# A minibinder against a flavin reductase-like FMN-binding protein

The site on this flavin reductase-like, FMN-binding protein from Erythrobacteraceae posed a mixed chemical problem. Its strands displayed leucine, isoleucine and phenylalanine among serines, histidines and charged groups, so a binder had to cover nonpolar surface without leaving polar neighbours buried and unpaired.

Target sequence: MRHVAATVYAVTTTLDGQNYGIIATAVSSLSFDPPSLLACINRDASLHDPLTKAERFCINILGLSNRDVAEHFVSPDLDRFAVGDWKEHQGVPILQSAQSSLICTVADRHAFGTHTIFIGALIEASHREDATPLTYFDRNYIDISAAPERQRSA

Starting 71-residue minibinder: SSEKELEELFAEMLAEGVAEYREKKGASQKEAIEFIKKAAEAFEEMMRNGEIKSEEELEEAFEEFMEKMLQ

The predicted pose of the binder on its target:
């Protein structure tokens, strides 16, 4: 679905004192009662194996101000957590400036081919009212709030 | 590889599909999990059997799957 705009997430956890995280778009709300979410994580991702063992994870919904974090996370030779206002909360890394941070317990895991579907039961959420969402479209990060007046003033 | 790219696309489509299924059917958590398992089993079989070899075939098959699930 490269032609479909997608919300950008950083999915994070801590295992044995070490932080892990990836950028993901295959995240969805699963249920409202109980509140739960899913994340589809590639088996080759650095987060995958730690997350199969972790008790908790955070789904960080990224805003425009977090683009540098998203871009930094793709560098495998660098500390991914060196960029961004990360803090430990409830045993997992959360991005304080994120549009939202959704802390989950791992409720279930379901393997599918090269991915595992992780189901999280929501235990805490924080939200920022002043954030503009970071969006991924056609392999690029875009600002969907950018002024469209140049094309819509007619 | 092509197969890895198709599985990544499927994961994205599944996330969107479960959201649509919940919204339109008012699915409970149990029903949403059953939707996920049914989709995963069906598409893993179709990919293993060579029934889906391209993004276009995957998209068409997923649209048909969603039509059946939303009836």
């Amino acid at each position: 679905m490269r032609h479909v705009a997608a919300t950008v997430y950083a999915v994070t956890t801590t295992l044995d004192g070490q932080n892990y995280g990836i950028i993901a778009t295959a995240v969805s709300s699963l249920s409202f009662d109980p509140p739960s979410l899913l994340a589809c994580i590639n088996r080759d991702a650095s987060l995958h194996d730690p997350l199969t063992k972790a008790e908790r994870f955070c789904i960080n919904i990224l805003g425009l101000s977090n683009r540098d974090v998203a871009e930094h996370f793709v560098s495998p030779d660098l500390d991914r957590f060196a960029v961004g206002d990360w803090k430990e909360h409830q045993g997992v890394p959360i991005l304080q400036s994120a549009q939202s941070s959704l802390i989950c317990t791992v409720a279930d895991r379901h393997a599918f081919g090269t991915h595992t579907i992780f189901i999280g039961a929501l235990i805490e959420a924080s939200h920022r009212e002043d954030a503009t969402p970071l969006t991924y479209f056609d392999r690029n990060y875009i600002d969907i709030s950018a002024a469209p007046e140049r094309q819509r003033s007619a | 590889s092509s197969e890895k790219e198709l599985e990544e696309l499927f994961a994205e489509m599944l996330a969107e599909g479960v959201a649509e299924y919940r919204e339109k059917k008012g699915a409970s958590q149990k029903e949403a999990i059953e939707f996920i398992k049914k989709a995963a089993e069906a598409f893993e079989e179709m990919m293993r059997n060579g029934e889906i070899k391209s993004e276009e075939e995957l998209e068409e098959a997923f649209e048909e799957f969603m039509e059946k699930m939303l009836q």

All structures and binding outcomes described here were predicted by computation, and none was measured.

The starting binder met the target mainly through helices 1 and 2. Each design was made from the best one so far, called the parent.

## 1. Y21->F

With Y21->F, the design likely ranked alongside the parent in predicted binding. Neither ring made a steady target contact from this helix 1 position, so the hydroxyl appeared dispensable. Elsewhere, binder E8 lost its hydrogen bond to target N42. The change was not kept.

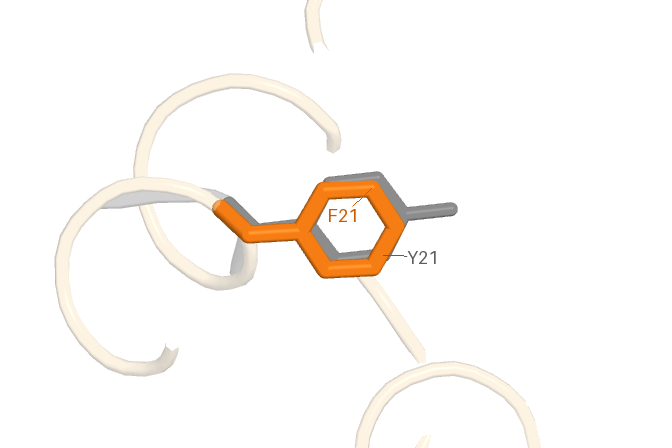
Close-up of Y21->F, with the old side chain gray and the new one orange; target residues, blue in other close-ups, were too distant to draw. The close-ups each come from a single predicted structure, whose polar contacts are dashed; the discussion ignores those that don't recur across predictions.

## 2. K4->W/M13->I

After K4->W/M13->I in helix 1, predicted binding held steady. Binder K4 had formed a salt bridge with target D44, whereas tryptophan lay against target N42 and D44, perhaps an even exchange. Position 13 had no lasting contact before or after. The parent stayed.

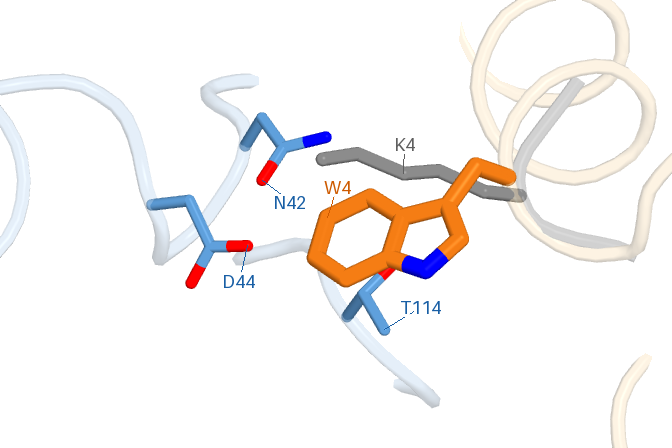
K4->W beside target N42, D44 and T114.

## 3. K4->E

In the presence of K4->E, modelled binding appeared unaffected. The salt bridge to target D44 gave way to two neighbouring negative charges, and binder E8 lost its hydrogen bond to target N42. Tolerance of this reversal suggested that the bridge contributed little. The starting design remained the parent.

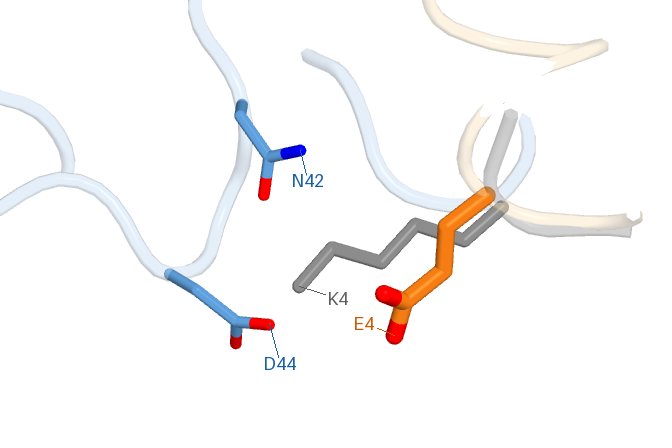
K4->E with target N42 and D44.

## 4. Q29->Y

Q29->Y seemed to help predicted binding. In helix 2, glutamine had touched target S31 and P34 and hydrogen-bonded to S36. Tyrosine gave up that bond but rested against all three residues and reached target L30 and I119. Its broad ring probably covered this partly nonpolar patch more fully. Binder E44 also gained a hydrogen bond to the backbone of target G113. This design became the parent.

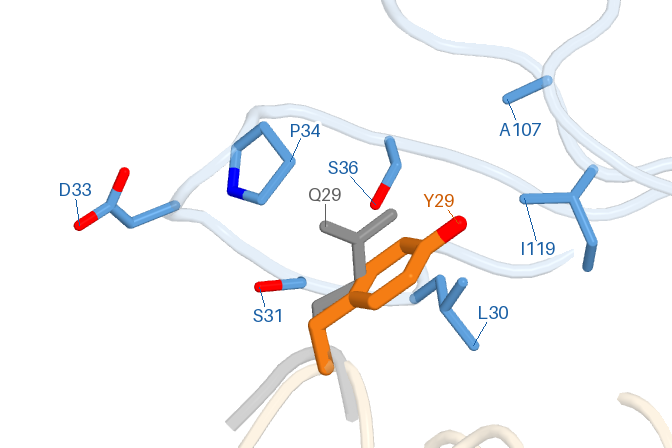
Q29->Y among target L30, S31, P34, S36 and I119.

## 5. Y29->R

Y29->R was predicted to underperform the parent. It removed the ring that had spanned target L30, S31, P34, S36 and I119. A flexible, charged side chain plausibly suited that patch less well, but the design could not be placed reliably, leaving its contacts unknown. Tyrosine was retained.

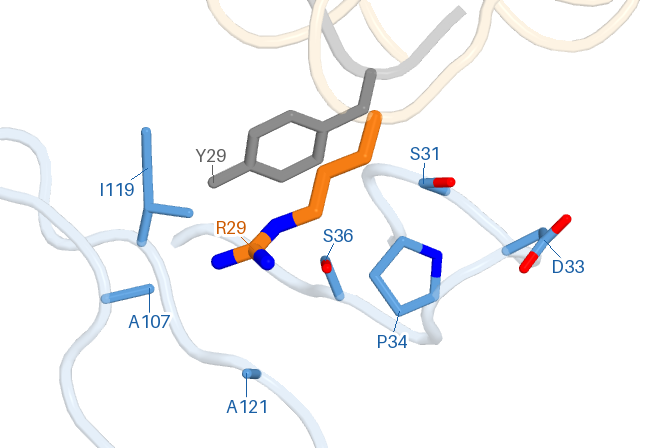
Y29->R with target S31, D33, P34, S36 and I119.

## 6. A11->I

With A11->I, predicted binding was about level with the parent's. This helix 1 alanine had touched target C40 and H115, while isoleucine reached A26, C40, F112 and I117. There was apparently room for a larger group, although the loss of a hydrogen bond from binder E12 to target T25 may have offset any benefit. Alanine stayed.

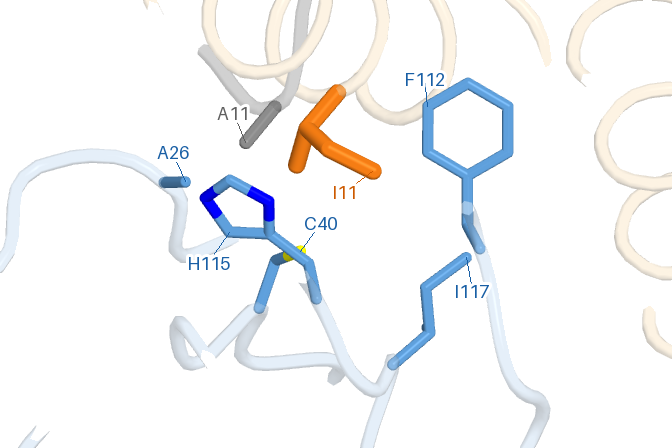
A11->I among target A26, C40, F112, H115 and I117.

## 7. A15->E/E55->N

After A15->E/E55->N, computed binding deteriorated. Binder A15 in helix 1 had sat against target A26 and V27, with a backbone hydrogen bond to S28. Binder E55 in helix 3 had formed a salt bridge with target R2. No dependable arrangement emerged for the new design. Crowding a charge into the alanine's site or losing the bridge could each have been responsible. Both changes were dropped.

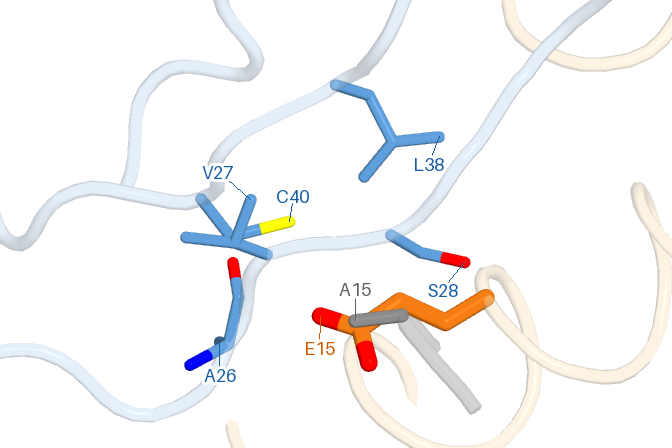
A15->E near target A26, V27, S28, L38 and C40.

## 8. L14->V

In the presence of L14->V, modelled binding appeared diminished. Leucine had reached from helix 1 to target I117, which the shorter valine only grazed. Neighbouring contacts went too, including binder V18 against target L38 and binder R22's hydrogen bond to target S29. Leucine's reach probably helped seat the helix, and it was retained.

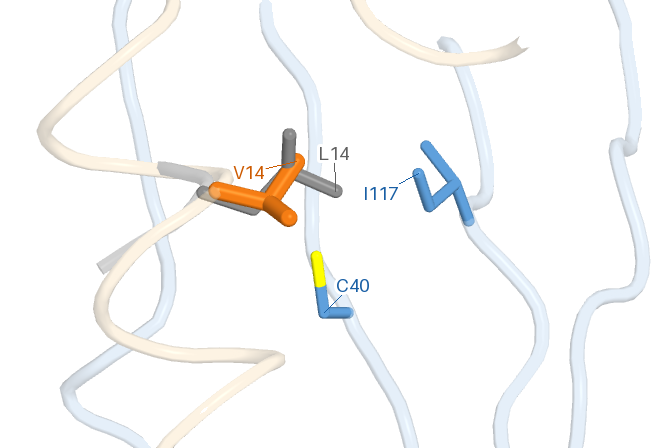
L14->V with target C40 and I117.

## 9. V18->I

V18->I seemed neutral for predicted binding. Both side chains leaned from helix 1 onto target L38, and the extra carbon found no new partner. The parent stood.

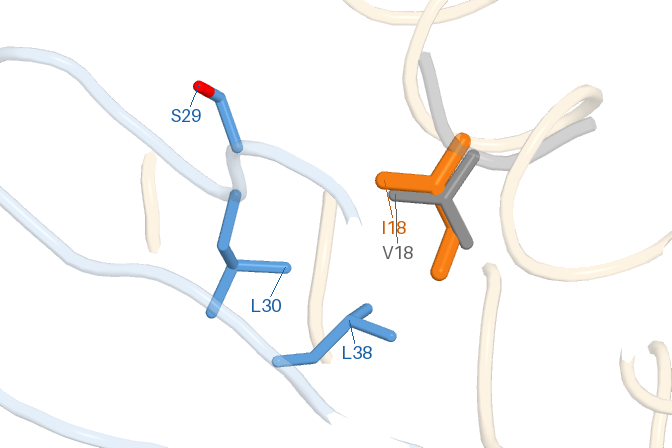
V18->I beside target S29, L30 and L38.

## 10. F43->P

F43->P roughly matched the parent in the predictions. Phenylalanine in helix 2 had only brushed target F112, and proline made no steady contact. The binder shifted, gaining contacts with target T25, A26 and N42 but losing others, including binder L14 against target I117. Proline usually distorts a helix, so gains and losses may have cancelled. The change was not kept.

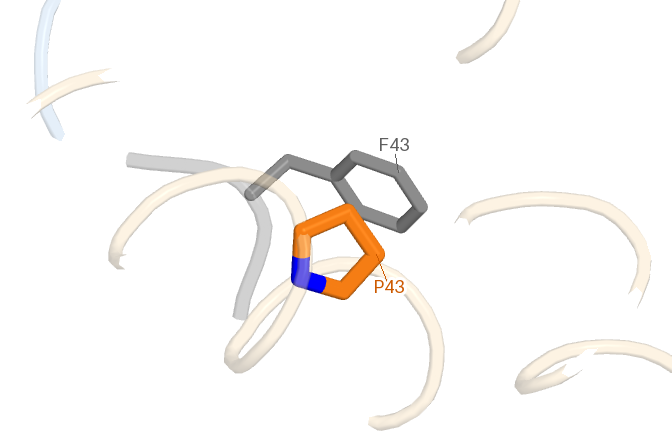
F43->P with the old binder laid onto the new pose, and no target residue near enough to draw.

## 11. L14->A/R22->W

With L14->A/R22->W, the design likely fell below the parent in predicted binding. Alanine lost the contact with target I117. Further along helix 1, arginine had hydrogen-bonded to target S29 and touched F32, whereas tryptophan lay against S31 and F32 without that bond. Binder Y29 also left target L30, S31 and P34. Shortening position 14 had already hurt by itself, but tryptophan's share could not be separated. Neither change was kept.

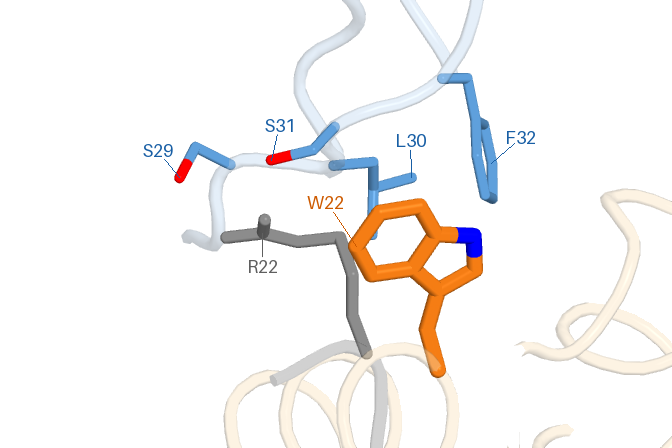
R22->W with target S29, L30, S31 and F32.

## 12. V18->L/E44->L

After V18->L/E44->L, predicted binding weakened. Binder L18 touched target L30 as well as L38, but binder L14 lost target I117. In helix 2, E44 had rested on target F112 and G113 and hydrogen-bonded to the G113 backbone. A leucine side chain could not make that bond and scarcely reached either residue. Either change may have caused the decline, and both were discarded.

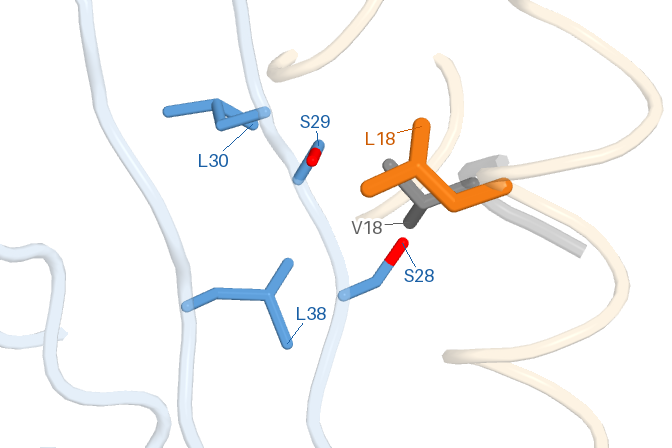
V18->L near target S28, S29, L30 and L38.

## 13. K4->E

In the presence of K4->E, now on the parent carrying Y29, modelled binding appeared enhanced. Here lysine had made only glancing contact with target D44, so there was no salt bridge to lose. Glutamate still placed a like charge near D44, however, and the contacts did not explain the gain. This design became the parent.

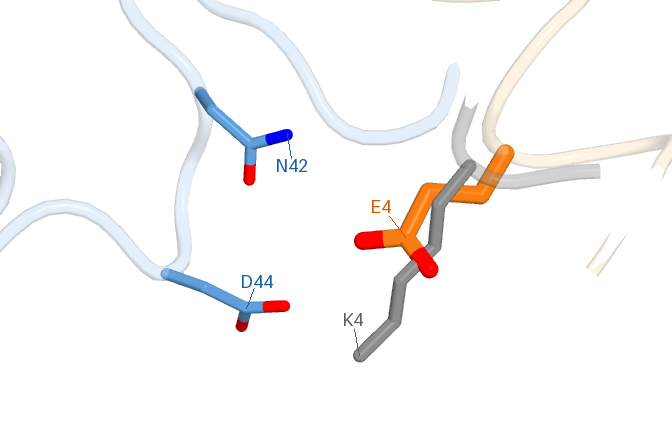
K4->E beside target N42 and D44.

## 14. A15->I/V18->P

A15->I/V18->P seemed to hurt predicted binding. Isoleucine kept alanine's contacts and added packing against target S28, L38 and C40. Proline held target L30 but lost valine's contact with L38. Lacking a backbone NH, proline may have disturbed helix 1, though crowding at position 15 was also possible. The parent was retained.

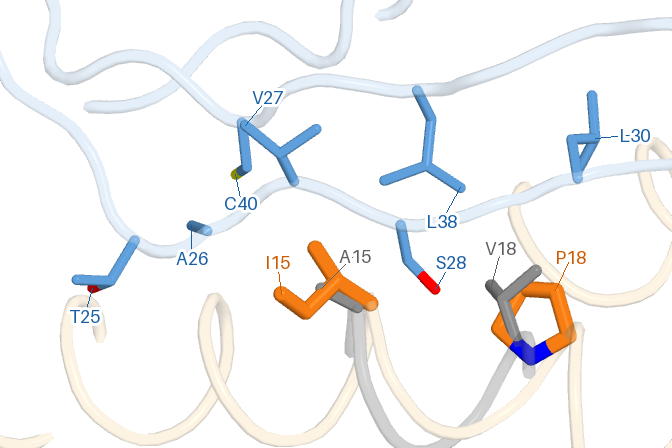
A15->I/V18->P with target A26, V27, S28, L30, L38 and C40.

## 15. L14->I/R22->K

L14->I/R22->K was predicted to underperform the parent by a wide margin. Isoleucine still touched target I117, while lysine exchanged arginine's hydrogen bond to the target L30 backbone for contact with S31. Although both changes looked conservative, lysine lacks arginine's broad array of hydrogen-bond donors, and isoleucine branches closer to the backbone than leucine. Either difference could have mattered, and neither change was kept.

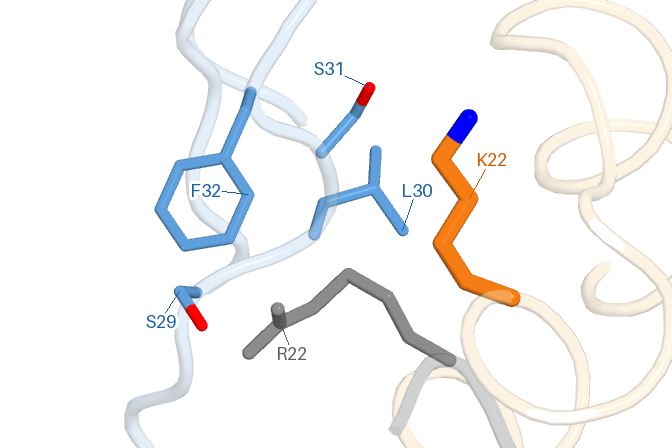
R22->K near target S29, L30, S31 and F32.

## 16. A32->M/E41->D

With A32->M/E41->D in helix 2, the design ranked far above the parent in predicted binding. Methionine, like alanine, contacted target L30 and perhaps covered it more fully. Aspartate hydrogen-bonded to target H110, whereas the longer glutamate had had no steady partner. Binder R22 also gained a hydrogen bond to the target S29 backbone. Neither change was tested alone, so the credit belonged to the pair, and both were carried forward.

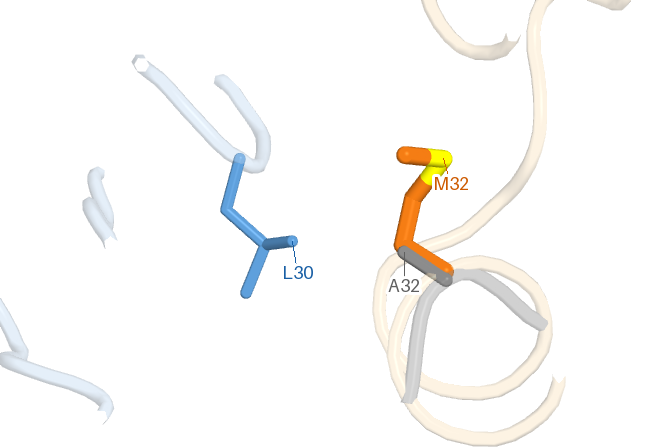
A32->M beside target L30.

## 17. E8->L

After E8->L, computed binding deteriorated. This helix 1 glutamate had lain against target H115 and hydrogen-bonded to it, while leucine hardly reached it. Binder E12 also lost its packing against target T25 and A26. The histidine appeared to prefer a polar partner, and glutamate stayed.

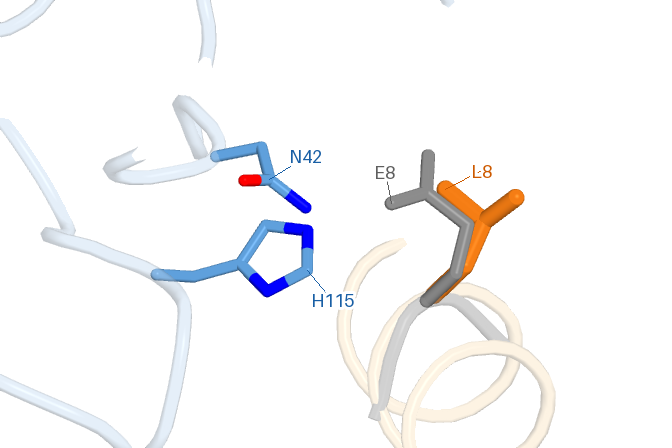
E8->L with target N42 and H115.

## The final design and what the target favored

The best design overall was design 16, which carried K4->E/Q29->Y/A32->M/E41->D. It was predicted to bind far better than the start, with a confidently modelled interface.

Final sequence: SSEEELEELFAEMLAEGVAEYREKKGASYKEMIEFIKKAADAFEEMMRNGEIKSEEELEEAFEEFMEKMLQ

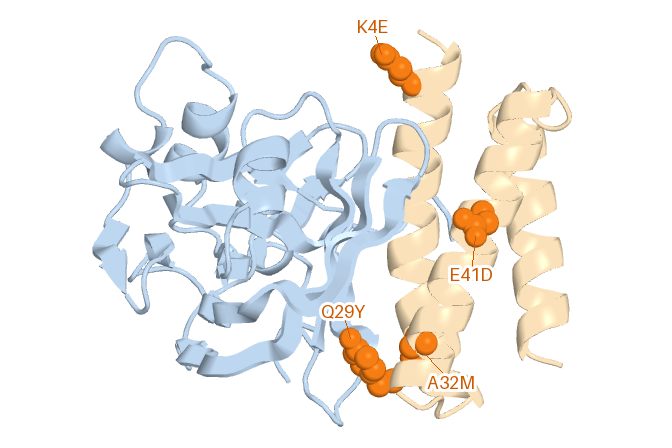
The whole final complex, with the target pale blue, the binder pale orange and side chains that differ from the start as orange spheres.

The predictions favored a nonpolar binder face over target L30, L38, I117 and I119, supplied by binder L14, V18, Y29, M32, I33 and I36. The clearest preferences were for tyrosine at 29 and leucine at 14, while position 18 accepted valine or isoleucine. Binder F10 and A40 lay on target F112 but were never varied.

Around that face, the predictions favored hydrogen-bonding partners, most clearly binder E8 for target H115. Evidence for binder R22 and E44 against the target backbone, for a small residue at 15, and for M32 with D41 came only from paired changes. Glutamate at binder position 4 helped in just one of two backgrounds.

Changes at binder positions 11, 21 and 43 offered no predicted gain. The predictions argued against shortening L14, putting arginine at 29 or leucine at 8 and, less certainly, replacing R22 or E44, enlarging A15 or placing proline at 18.